Nanobody substitutions against exodeoxyribonuclease III

The target is exodeoxyribonuclease III from Betaproteobacteria: MKIATWNVNSIKVRLEHLIKWMDLARIDAVVLQETKTVDELFPLAELQAAGFDAVFLGQKTYNGVALVTRKNTIRSVSDVVYNIPGYPDEQKRMIAADIKHVSGTKLRFAGVYVPNGTELGSNRYLYKLDWMSALTTWVREQLQSKTPLVLAGDFNVAPTDADVWDPEAWKGNLLVSPPEREAFERLIKAGLVDTWSLGLHAPETYSWWDYRQAGFEKNHGLRIDHVLASFDIAERIGEVTIDTVPRAWEKPSDHAPVVVVID

The starting nanobody, numbered sequentially along its chain, is: QVQLQESGGGLVQPGGSLRLSCAASGSTSIIIRNGWYRQAPGKQRELVAAIPIKDRTRYADSVKGRFTISRDNAKNTVYLQMNSLKPEDTAVYYCTAHAFGEVHPYWGQGTQVTVSS

All structures and outcomes here are computed by a structural model and remain unverified by measurement.

Candidate 1. Does the variant with P52Y in CDR2 and F100L in CDR3 hold the target more tightly than the starting design? Result: Seemingly not; its predicted grip loosens greatly. Originally, the binder's Pro52 grazes target Leu198, and its Phe100 rests against target Gly191, Val193 and Phe231. The variant has no reliably modelled position on the target, and the pair cannot show which substitution is responsible. Neither is kept.

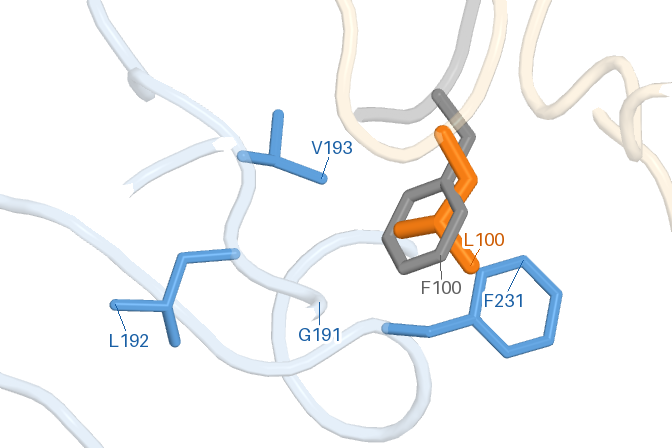
F100L near target Gly191, Leu192, Val193 and Phe231, with the old side chain gray, the new one orange and target residues blue. The close-ups each come from a single predicted structure, whose polar contacts are dashed; the description keeps to bonds found in a majority of the models.

Candidate 2. Does I53R in CDR2 help, hurt or leave binding unchanged? Result: It hurts predicted binding. Binder Ile53 lies against target Phe231 and Glu235. Arginine keeps the Phe231 contact and forms a salt bridge with Glu235, while binder Val103 loses target Phe184. The charge pairing apparently cannot replace the fit of isoleucine, which stays.

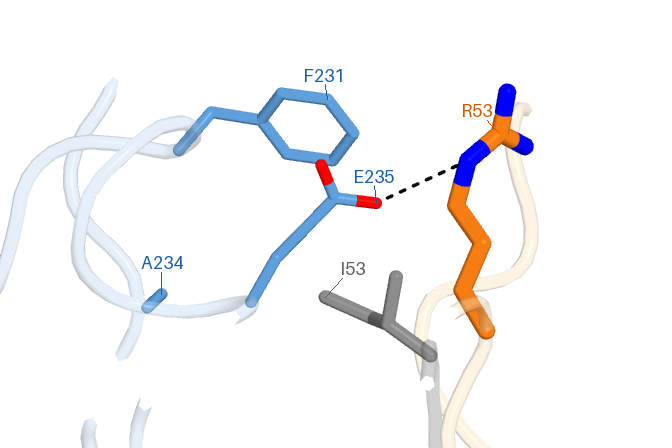
I53R beside target Phe231, Ala234 and Glu235.

Candidate 3. Is the CDR2 variant K54N better, worse or the same as the best design so far? Result: Better, as predicted. Binder Lys54 leans on target Glu235, whereas asparagine hydrogen-bonds to the backbone of Glu235 and Ile237. Its short amide may suit these accessible backbone groups, though that does not make the bonds essential. K54N is carried forward.

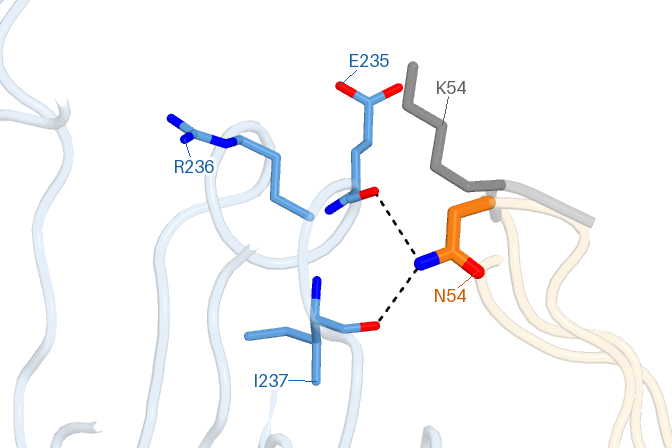
K54N beside target Glu235, Arg236 and Ile237.

Candidate 4. Does H104T in CDR3 tighten the hold? Result: Seemingly not; the modelled grip loosens. Both histidine and threonine touch target Thr160. Elsewhere, binder Arg56 gains target Gly238 and binder Val103 loses target Phe184. The smaller residue may support the loop less well, so His104 stays.

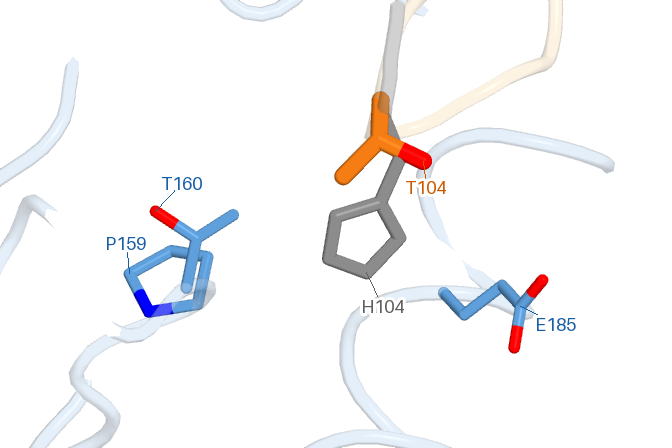
H104T near target Pro159, Thr160 and Glu185.

Candidate 5. How does N54W rate: helpful, harmful or neutral? Result: Very harmful to predicted binding. Tryptophan trades asparagine's backbone hydrogen bonds for contact with target Leu198, Phe231, Ala234 and Glu235, and binder Ile53 loses Glu235. The large ring probably intrudes on the surface its neighbour uses. Asn54 is retained.

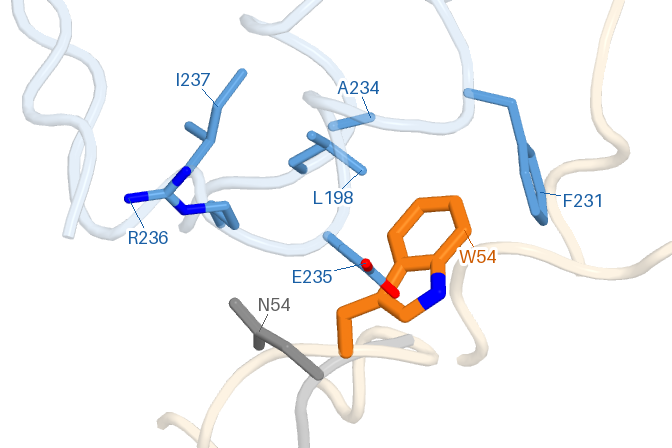
N54W among target Leu198, Phe231, Ala234, Glu235, Arg236 and Ile237.

Candidate 6. How does V103L in CDR3 compare with the best design so far? Result: About the same in the prediction. Binder Val103 sits against Phe184, Glu185 and Ile188 of a target helix. Leucine keeps Glu185 but exchanges the other two for Pro159 and Thr160, plausibly an even trade. A hydrogen bond from binder Gln44 to target Glu204 also disappears. Valine stays.

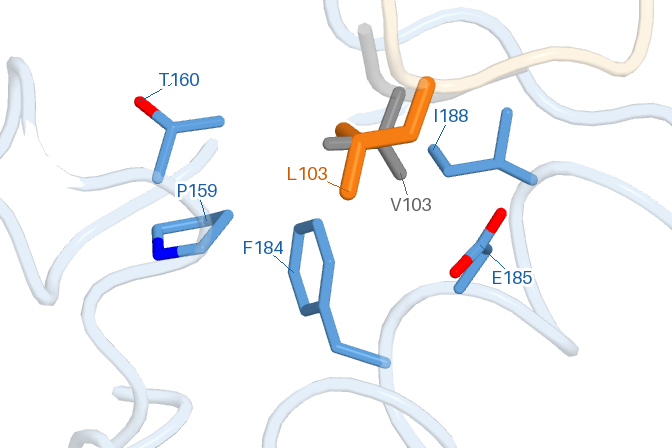
V103L among target Pro159, Thr160, Phe184, Glu185 and Ile188.

Candidate 7. Does F100L alone give a firmer hold? Result: Seemingly not; the predicted grip is far looser. Binder Phe100 spans target Gly191, Val193 and Phe231, but leucine reaches only Phe231. Binder Arg56 gains target Gly238, and the Gln44 bond is lost. This patch appears to need the broad aromatic ring, whose removal may also account for much of candidate 1's outcome. Phe100 stays.

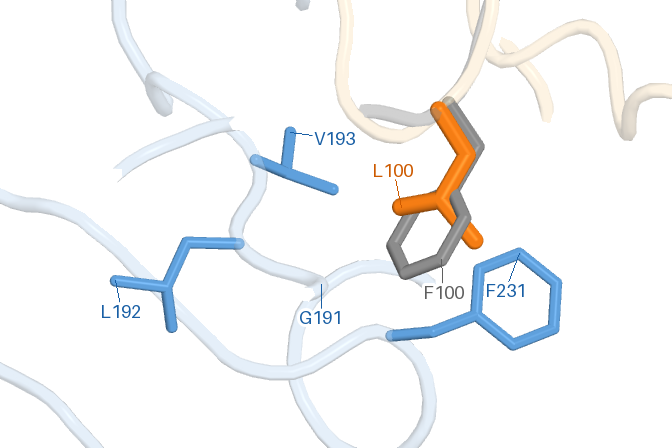
F100L beside target Gly191, Leu192, Val193 and Phe231.

Candidate 8. Is I53L a help, a hindrance or neutral? Result: A hindrance to computed binding. Leucine touches target Phe231 and Glu235, just as isoleucine does. The binder's Gln44 bond goes, but candidate 6 tolerates that, so the contacts do not explain the decline. Isoleucine's branching near the backbone may fit better here, and it is retained.

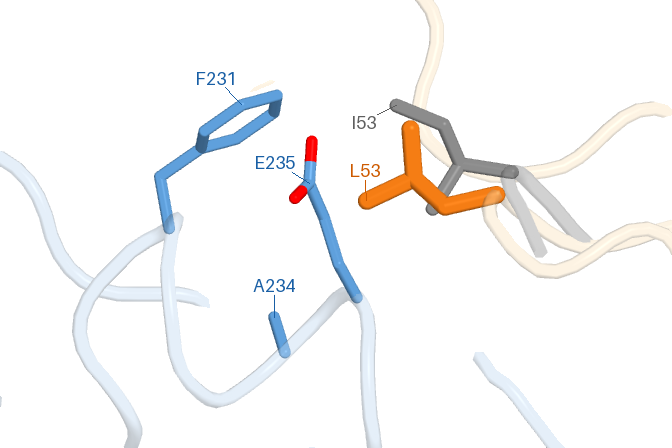
I53L beside target Phe231, Ala234 and Glu235.

Candidate 9. Is the CDR1 variant R33W better, worse or the same? Result: Worse, by prediction. Binder Arg33 hydrogen-bonds to the backbone of target Ser197 and Gly199 and lies against Leu198. Tryptophan keeps only the Leu198 contact; again binder Arg56 gains target Gly238 and the Gln44 bond goes. These backbone groups probably favor arginine's flexible reach and multiple hydrogen-bond donors. Arg33 stays.

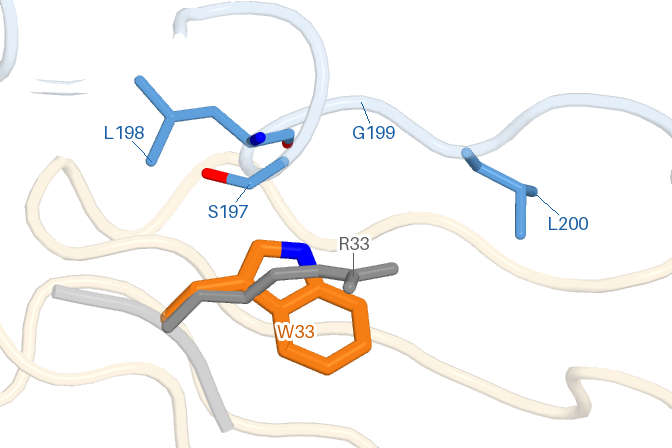
R33W beside target Ser197, Leu198, Gly199 and Leu200.

Candidate 10. Does G101A in CDR3 strengthen the hold? Result: Seemingly not; the expected grip stays similar. Binder Gly101 only brushes target Ile188, Lys189 and Leu192. Alanine rests on Lys189 and makes a backbone-to-backbone hydrogen bond with Leu192. A methyl group seems to fit, but the added contacts bring no clear benefit, and glycine stays.

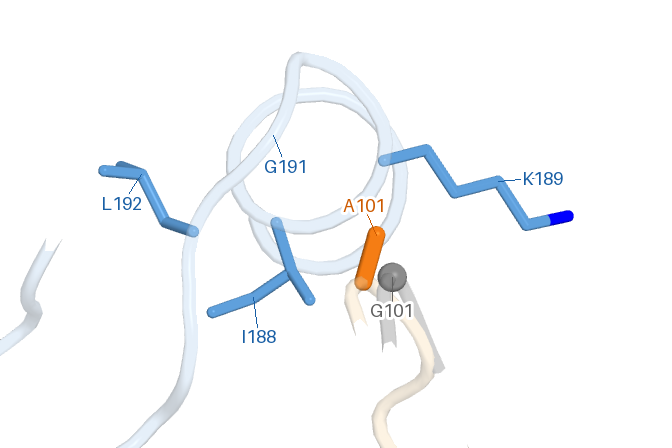
G101A near target Ile188, Lys189, Gly191 and Leu192.

Candidate 11. Does P52V help, hurt or make no difference? Result: It helps predicted binding. Where proline skims target Leu198, valine settles against it. Binder Arg56 gains target Gly238, while binder Arg33 loses Leu198 and the Gln44 bond goes. A compact hydrophobic side chain likely makes better use of the leucine surface. P52V joins K54N in the best design so far.

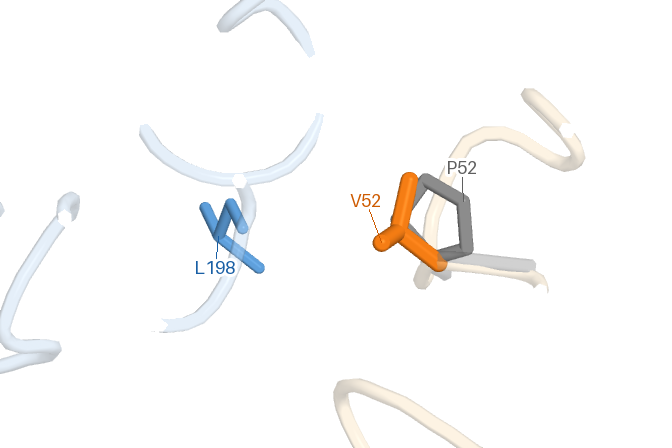
P52V beside target Leu198.

Candidate 12. Is the N54G variant better, worse or the same as the best design so far? Result: About the same, as modelled. Glycine makes no lasting target contact, giving up asparagine's contact with Glu235 and its backbone bonds to Glu235 and Ile237. However, binder Arg56 now bonds to the target's Ile237 backbone, and binder Ile53 gains target Leu198. The neighbours appear to compensate, suggesting that asparagine is dispensable. Without a gain, Asn54 stays.

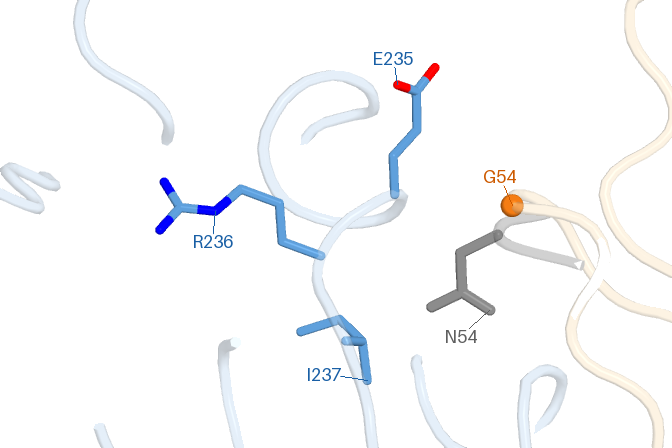
N54G near target Glu235, Arg236 and Ile237.

Candidate 13. Does the variant with N54K and R58M, both in CDR2, hold on more tightly? Result: Seemingly yes; the predicted grip improves. The restored Lys54 trades the backbone bonds for a salt bridge with target Glu235. Met58 covers target Gly199 and Leu200, where arginine touches only Leu200. Binder Ile53 gains target Leu198 and Ala234, binder Ile32 shifts from target Leu198 to Phe231, and binder Arg56 loses its salt bridge with target Asp263. Methionine may suit this nonpolar loop, but neither substitution can take sole credit. Both are kept.

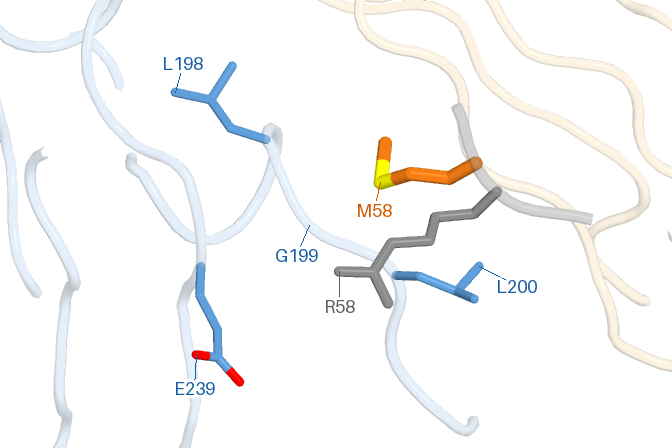
R58M near target Leu198, Gly199, Leu200 and Glu239.

Candidate 14. Are G101L and E102D together in CDR3 helpful, harmful or neutral? Result: Harmful to predicted binding. Leu101 presses on target Lys189 and Gly191, while Asp102, like glutamate, only grazes target Ile188. Binder Ile32 loses target Val193, binder Val103 loses target Phe184, and binder His104 loses a hydrogen bond to target Glu185. Leucine's bulk may displace the loop, though the two effects cannot be separated. Neither is kept.

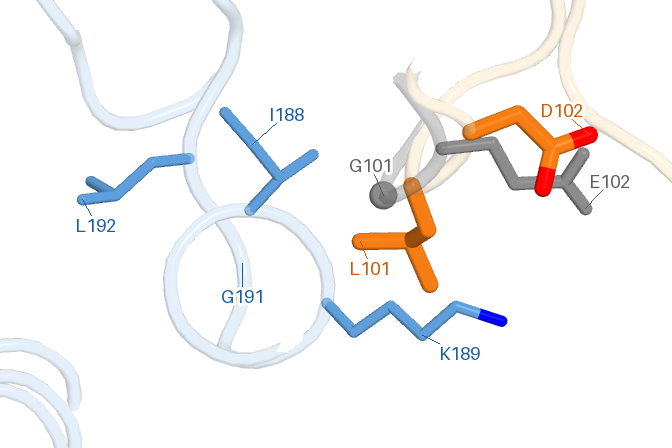
G101L and E102D near target Ile188, Lys189, Gly191 and Leu192.

The best design overall is candidate 13, which differs from the start by P52V and R58M and has a confidently modelled interface and far better predicted binding: QVQLQESGGGLVQPGGSLRLSCAASGSTSIIIRNGWYRQAPGKQRELVAAIVIKDRTMYADSVKGRFTISRDNAKNTVYLQMNSLKPEDTAVYYCTAHAFGEVHPYWGQGTQVTVSS

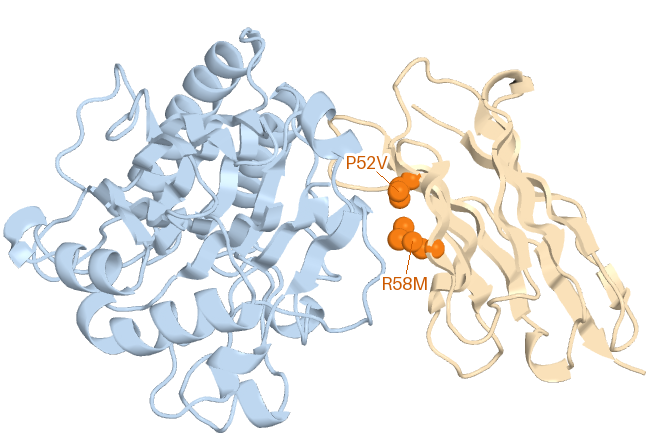
The final complex, with the target pale blue, the binder pale orange and side chains that differ from the start as orange spheres.

The predictions favor a binder that covers the target's hydrophobic surface around Val193, Leu198 and Phe231 with closely fitting side chains: aromatic Phe100 and branched Val52 and Ile53, supported by Ile30 and Ile32, which were never varied. They also favor Arg33 bonding to the target's Ser197 and Gly199 backbone, His104 by target Thr160 and Glu185, and valine or leucine at binder position 103. Binder position 54 accepts asparagine or glycine, or lysine paired with Met58, which lies over target Gly199 and Leu200. Position 101 accepts glycine or alanine.

The predictions argue against leucine at binder position 100, leucine or arginine at 53, tryptophan at 33 or 54, threonine at 104, and Leu101 combined with Asp102. On this target, an added contact or salt bridge is no guarantee of improvement, particularly when existing packing is lost along the way.